Target, aspartate 1-decarboxylase: MIRTMMNAKIHRARVTESNLNYVGSITIDSDILEAVDILPNEKVAIVNNNNGARFETYVIAGERGSGKICLNGAASRLVEVGDVVIIMTYAQLNEEEIKNHAPKVAVMNEDNVIIEMIHEKENTIVL

Starting nanobody, numbered sequentially along its chain: EVQLVESGGGVVQPGRSLRLSCAASGFFLQFITMHWVRQAPGKGLEWIGNIFVRGDIEYNPSLKSLVTISRDDSTNTLYLQMNSLRAEDTAIYYCARTRMYGKNYKNPSPDSFSWGKGTLVTVSS

Co-folded model of the target and the binder:
């Protein structure tokens, strides 16, 4: 059985830019992407805490150390600069992969600095 | 607030080894690409190397055999181990993080990084 499992989360990142005149995407600081193991071109689900919008787009790698979270194209219509978003990836895992699955959750501050890394592992309590 | 504080510099005899430390506060070193850079008296900036978030390390090819970069995530400290020190290794050594607007870090300029205070290493007999 294949299940869709949360794989990575960037929790409460602040939108730093929005740009209607680019291809639809989200540009994210590459150091943040590497910290949570999100790849360029990977699909992400985004929830905007400020307005309740929920949408999907793909990732463009942004400049390392910039703290950039930029919504491009049509996605820019669903945010304003300063909005707080949750960015998530999902993976399709078989039963063996689920046993060792350890999602990464980066908790962000208002400057898009990672202040905590949580490994939400379904098996953390498996004895 | 982000701060970088280098330490471990001083006067050392040629042929000796020295380990420099860089203590960071206000962020976790493990989640940002970090660099070592030096400036010899009257010379330009010289990039030594970096460590990426995933732990891969790049070195300046001309220094690769003389230096080792490491990171201790539990103490939030970056290290530069230097071996077989020579008089030409006399310099101010800086740890640095990539600036928001990024530049070619292998040919650094003052605006390539956010810099620490630096620590002076003097190699002399």
């Amino acid at each position: 059985m294949i299940r869709t499992m949360m794989n990575a989360k960037i929790h409460r990142a602040r939108v730093t830019e929005s740009n209607l005149n680019y291809v639809g995407s989200i540009t994210i600081d590459s150091d943040i992407l590497e910290a949570v193991d999100i790849l360029p071109n990977e699909k992400v689900a985004i929830v905007n805490n400020n307005n309740g919008a929920r949408f999907e787009t793909y990732v463009i790698a942004g400049e390392r150390g910039s703290g950039k979270i930029c919504l491009n194209g049509a996605a820019s219509r669903l945010v304003e600069v300063g909005d707080v978003v949750i960015i998530m990836t999902y993976a399709q895992l078989n039963e063996e992969e689920i046993k060792n699955h350890a999602p990464k959750v980066a908790v962000m501050n208002e400057d898009n600095v990672i202040i905590e890394m949580i490994h939400e592992k379904e098996n953390t309590i498996v004895l | 607030e982000v701060q970088l504080v280098e330490s471990g510099g001083g006067v050392v005899q040629p042929g000796r080894s020295l380990r420099l430390s860089c203590a960071a506060s206000g962020f976790f070193l493990q989640f940002i690409t970090m660099h070592w850079v030096r400036q010899a008296p009257g010379k330009g900036l010289e990039w030594i190397g970096n460590i990426f978030v995933r732990g891969d390390i790049e070195y300046n090819p001309s220094l690769k055999s003389l230096v080792t970069i490491s990171r201790d995530d539990s103490t939030n400290t970056l290290y530069l181990q230097m071996n077989s020190l020579r008089a030409e290794d006399t310099a101010i050594y800086y740890c640095a993080r990539t600036r928001m607007y990024g530049k070619n870090y292998k040919n650094p300029s003052p605006d390539s990084f956010s810099w620490g205070k630096g620590t002076l290493v003097t190699v002399s007999s």

All structures and binding effects here were computed rather than measured, so read each as a prediction.

## Variant 1: R54K

The swap R54K, in the binder's CDR2, left predicted affinity about unchanged. Arginine had rested against target E34 and formed a salt bridge with target D37, while lysine kept only the E34 contact. That particular bridge therefore seemed dispensable, at least with a positive charge still near these acidic residues. The starting design remained the incumbent, the best so far.

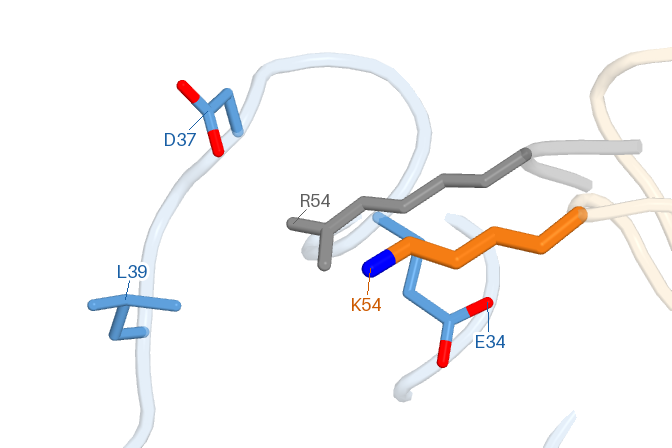
R54K beside target E34, D37 and L39, with the old side chain gray, the new one orange and target residues blue. Throughout, dashed lines are the polar contacts of just the one model drawn; the discussion ignores those that don't recur across predictions.

## Variant 2: R54Y

R54Y scored far below the incumbent. The variant could not be placed reliably on the target, so its contacts were unknown. Unlike lysine, tyrosine is neutral and aromatic, and probably a poor partner for target E34 and D37.

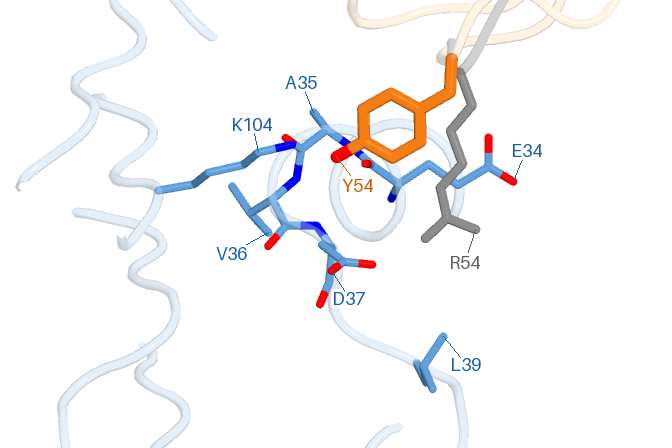
R54Y laid onto the incumbent's pose, near target E34, D37 and K104.

## Variant 3: F52P

With F52P, also in CDR2, the nanobody scored about level with the incumbent. Phenylalanine had lain against target R64, whereas proline found no lasting partner. Binder V53 lost its contact with target A35, and binder R54 gained a hydrogen bond to the backbone of target E34 but approached the similarly charged target K104. The aromatic ring appeared unnecessary, though the swap was not kept.

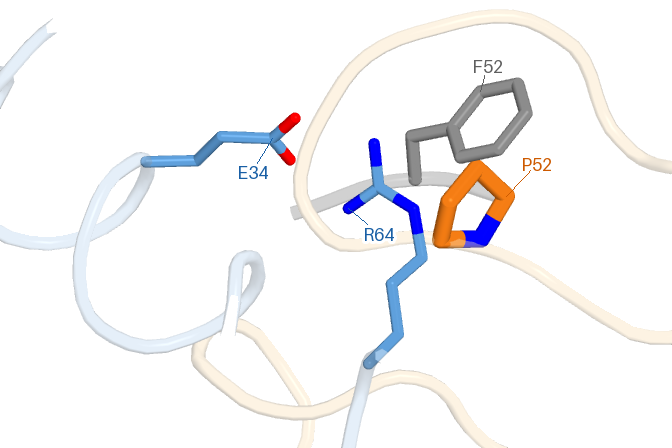
F52P with target E34 and R64.

## Variant 4: V53K

Predicted affinity decreased sharply with V53K in CDR2. Valine had nestled against D31, E34 and A35 on a target helix, and the lysine variant had no trustworthy pose. Lysine might look attractive beside acidic residues, but the fit of a compact, nonpolar side chain probably mattered more here than charge.

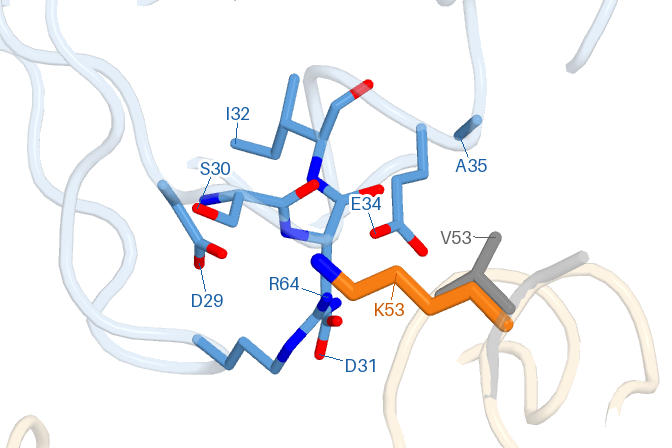
V53K laid onto the incumbent's pose, near target D31, E34 and A35.

## Variant 5: F31R

F31R, in CDR1, made a much poorer predicted binder. Phenylalanine had covered a hydrophobic patch formed by target A35, I114 and M117. No dependable complex emerged with arginine, plausibly because burying a charge against nonpolar side chains costs it water without supplying a replacement partner.

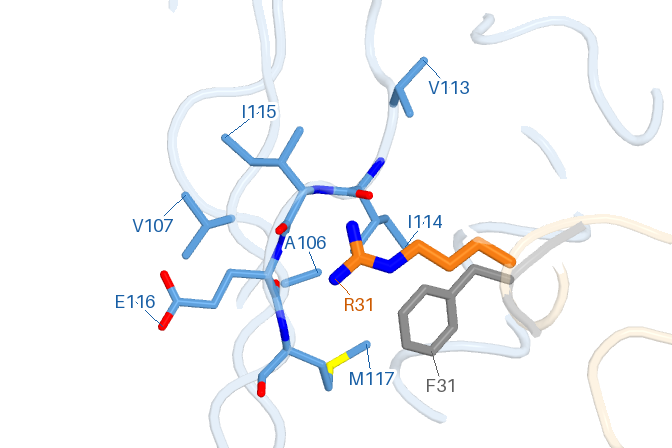
F31R superimposed on the incumbent's pose, near target I114, I115 and M117.

## Variant 6: V53N

The V53N variant scored far below the incumbent. Its placement was uncertain, leaving no clear successor to valine's contacts with target D31, E34 and A35. Asparagine is close to valine in size but polar, which suggested that length alone had not been lysine's problem at this position.

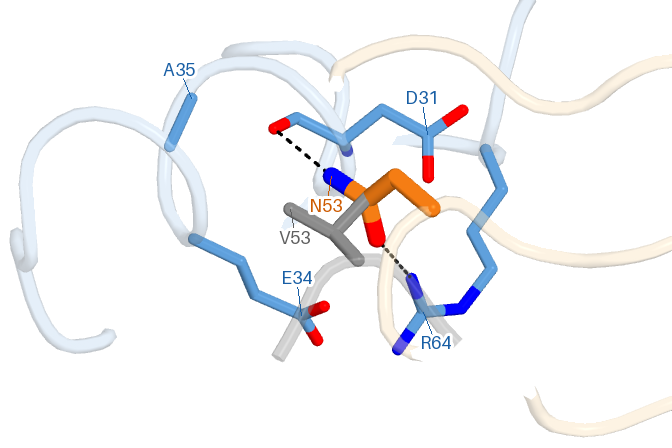
V53N with target D31, E34, A35 and R64.

## Variant 7: R54Q

R54Q greatly decreased predicted affinity. Where arginine had engaged target E34 and D37, glutamine yielded no reliable arrangement. Glutamine is flexible and polar but uncharged, so its contrast with lysine strengthened the inference that binder position 54 needed a positive charge.

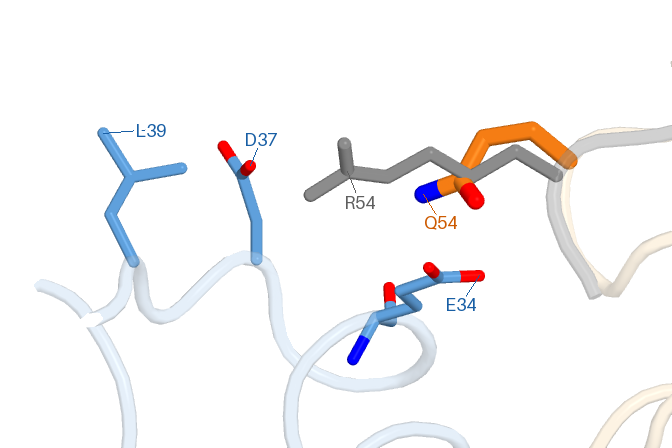
R54Q laid onto the incumbent's pose, beside target E34, D37 and L39.

## Variant 8: F52Q

F52Q produced a better predicted binder, which became the incumbent. Glutamine lay against target R64, just as phenylalanine had. A polar amide is a reasonable neighbor for a charged loop residue, but the contacts did not explain the gain.

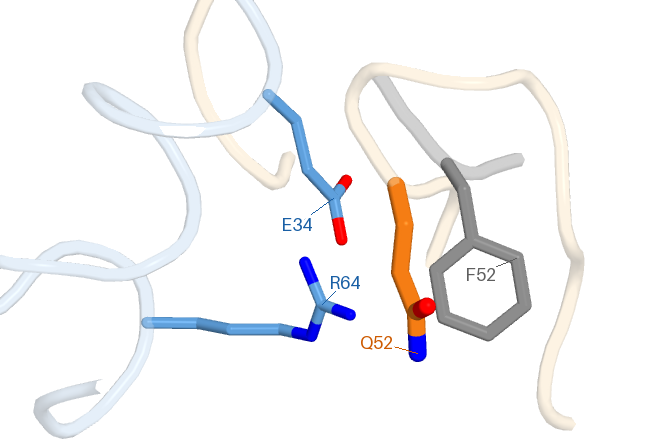
F52Q with target E34 and R64.

## Variant 9: V53N and Y101E

Combining V53N with the CDR3 swap Y101E decreased predicted affinity steeply. In the incumbent, valine touched target D31 and E34, while tyrosine leaned on target T16 and shared a backbone-to-backbone hydrogen bond with target S66. The variant had no convincing pose. Because V53N had been so damaging alone, little could be concluded about Y101E.

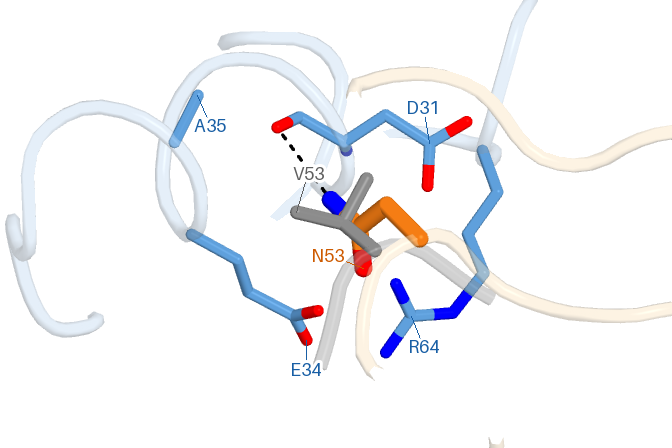
V53N in the paired variant, with target D31, E34, A35 and R64.

## Variant 10: I32R and V53R

Together, I32R in CDR1 and V53R scored far below the incumbent. Isoleucine had sat against target G65, and valine against target D31 and E34, but the new contacts could not be established. The result fitted a preference for a small, nonpolar residue at binder position 53, although either arginine could have contributed.

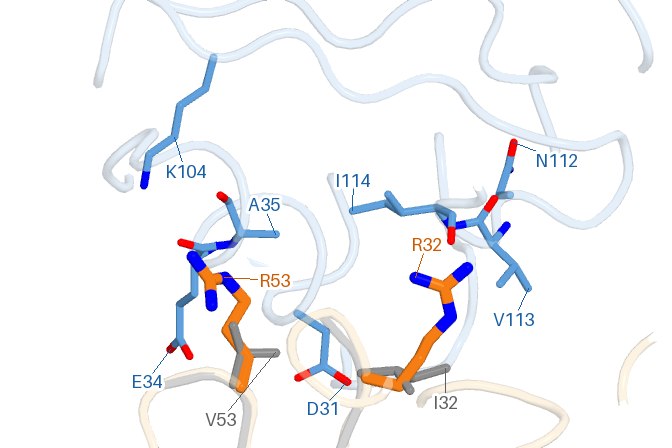
I32R and V53R laid onto the incumbent's pose, with target D31, E34, A35 and I114.

## Variant 11: F31Y and T98R

Predicted affinity increased when F31Y was paired with T98R in CDR3, and both joined F52Q in the incumbent. Tyrosine preserved the ring's contacts with target A35, I114 and M117. Threonine had touched only target G65, whereas arginine also reached target E63 and formed a salt bridge with it. That added charge pair was a plausible source of the gain, but neither swap was tested alone.

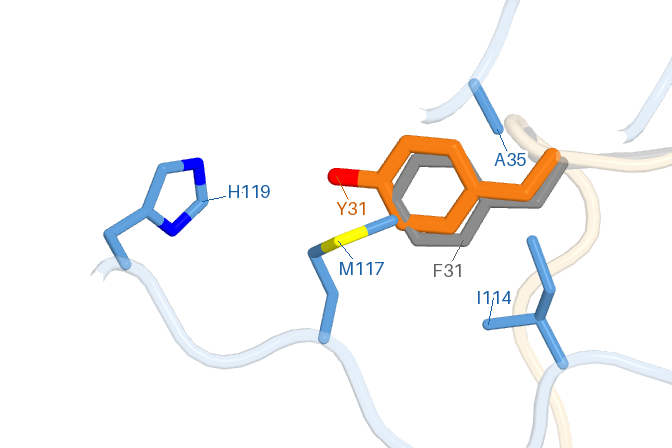
F31Y with target A35, I114, M117 and H119.

## Variant 12: R97S and R99F

The CDR3 swaps R97S and R99F made little difference to predicted affinity and were not carried forward. Binder R97 had only grazed target V113, and binder R99 target G65 and S66; neither replacement held a contact. The pose shifted, with binder R98 trading its salt bridge to target E63 for a hydrogen bond to the backbone of target D111, and binder Y101 leaving target T16. Both replaced arginines seemed peripheral.

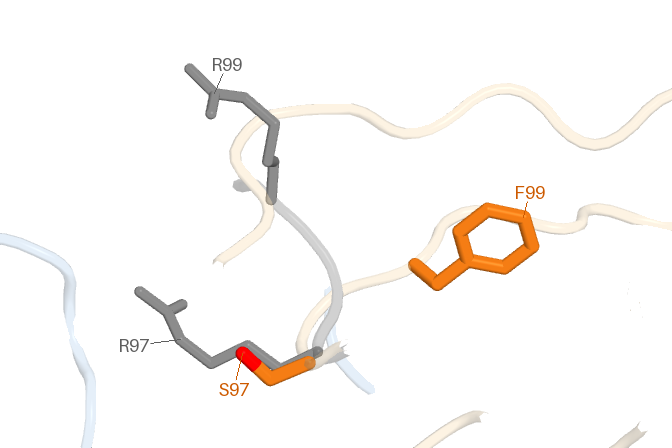
R97S and R99F with the old binder laid onto the new pose and no target residue close enough to draw.

## Variant 13: M100K

M100K, in CDR3, scored on a par with the incumbent, which stayed in place. Methionine had been in contact with target G67 and D111. Lysine engaged nothing consistently, and binder Y101 again lost target T16, suggesting that these contacts contributed little.

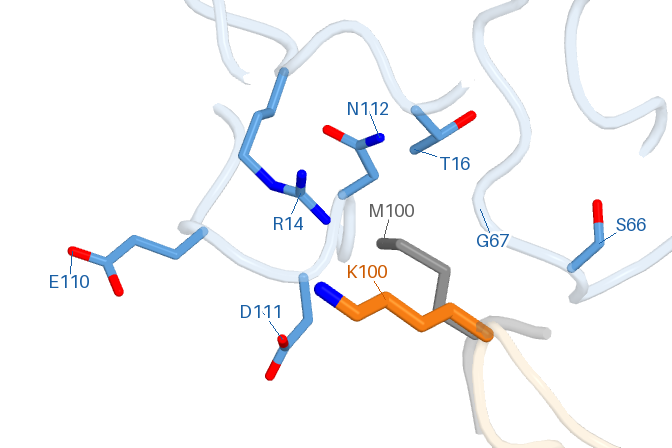
M100K with target T16, G67, D111 and N112.

## Variant 14: Y101G

Y101G scored above the incumbent and replaced it. Tyrosine had packed against target T16 and hydrogen-bonded to it, while glycine merely brushed target S66. However, binder R98 gained a contact with target S66 and a hydrogen bond to the backbone of target R64. Removing the bulky ring, or adding glycine's flexibility, may have let CDR3 settle more closely against this target loop.

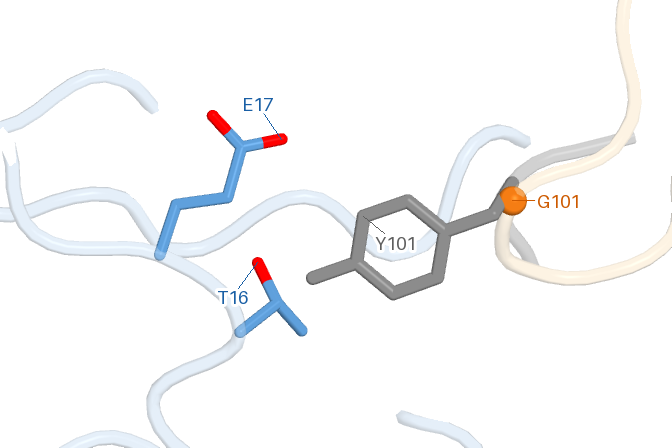
Y101G with target T16 and E17.

## Variant 15: R54T and G101R

The variant carrying R54T and G101R was a much poorer predicted binder. Threonine still touched target E34 but lacked the salt bridge to target D37, and the new arginine, like glycine, only skimmed target S66. Binder Q52 lost a hydrogen bond to target R64, while binder I32 regained contact with target G65. Losing the charge at position 54 fitted the earlier pattern, although G101R might also have cost something.

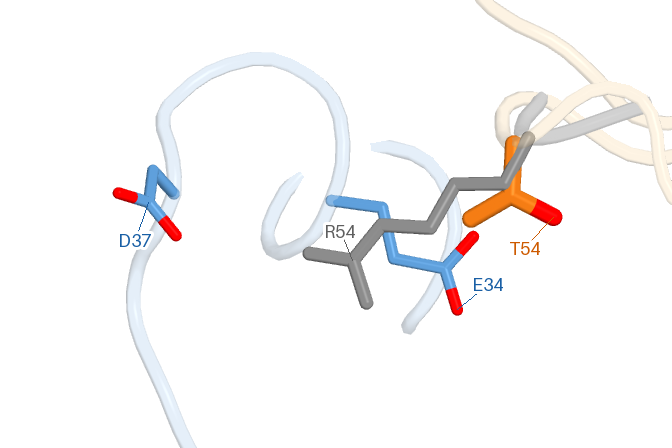
R54T with target E34 and D37.

## Variant 16: Q52G

Predicted affinity held roughly steady with Q52G, so the incumbent kept glutamine. Glycine gave up both the packing and the hydrogen bond with target R64. Meanwhile, binder R54 moved its salt bridge from target D37 to E34, and binder R97 settled against target V113. Either the R64 contacts were worth little or these adjustments compensated.

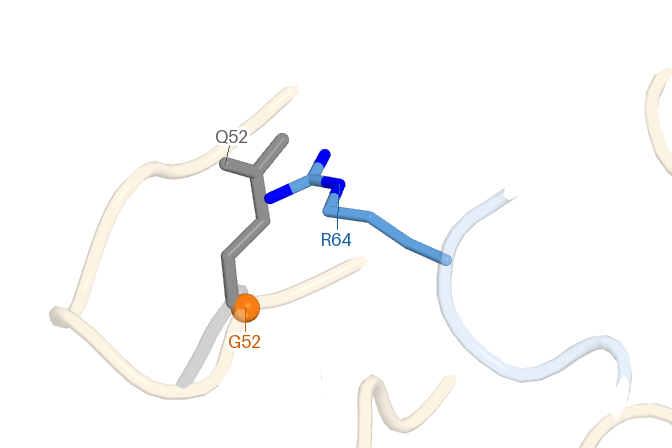
Q52G with target R64.

## Variant 17: F27I and R98V

F27I in CDR1, combined with R98V, scored below the incumbent. Isoleucine retained phenylalanine's contact with target V113. Valine lost arginine's salt bridge to target E63, its hydrogen bond to the R64 backbone and its packing along that loop, only grazing target R64 and G65. Binder I32 picked up contact with target G65. The lost arginine interactions were the likelier cause, though the swaps were not separated.

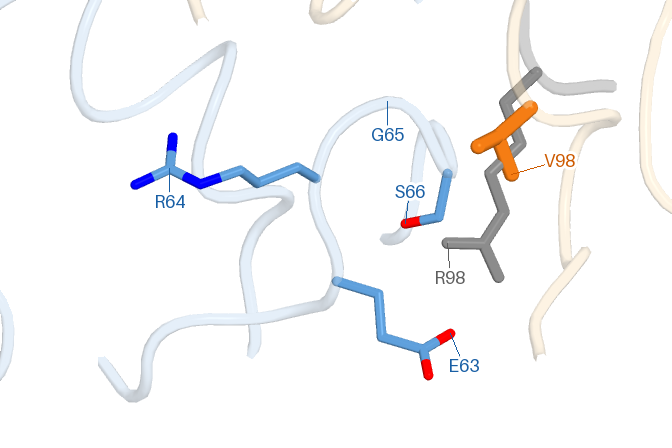
R98V with target E63, R64, G65 and S66.

## The final design and what the target favors

The best design was variant 14, carrying F31Y, F52Q, T98R and Y101G. It was a far better predicted binder than the start, and its interface was modeled with confidence.

Final sequence: EVQLVESGGGVVQPGRSLRLSCAASGFFLQYITMHWVRQAPGKGLEWIGNIQVRGDIEYNPSLKSLVTISRDDSTNTLYLQMNSLRAEDTAIYYCARRRMGGKNYKNPSPDSFSWGKGTLVTVSS

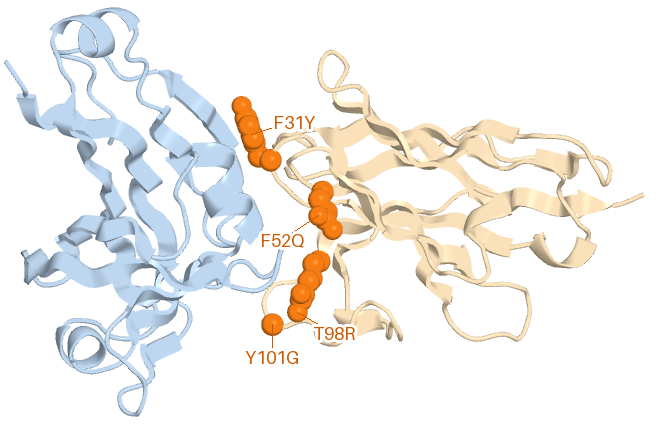
The whole final complex, with the target pale blue, the binder pale orange and side chains that differ from the start as orange spheres.

The predictions favor an aromatic ring at binder position 31, over target A35, I114 and M117, and a compact, nonpolar valine at 53, against the target helix. They favor arginine or lysine at binder position 54, near target E34 and D37. Arginine at binder position 98 appears to suit the target loop from E63 to S66, especially with glycine at 101, although the evidence for that arginine comes from paired swaps.

Glutamine is a good choice at binder position 52, but glycine scored similarly, and positions 97, 99 and 100 tolerated the swaps tried. Binder T33 hydrogen-bonds to target D31, and binder F27 and F28 cover target V113, I115 and E116, but none of these three was varied alone.

The predictions argue against arginine at binder position 31, polar or charged side chains at 53, and neutral ones at 54. Positive charge is favored only in particular places, and an acidic neighbor on the target is not enough to identify them.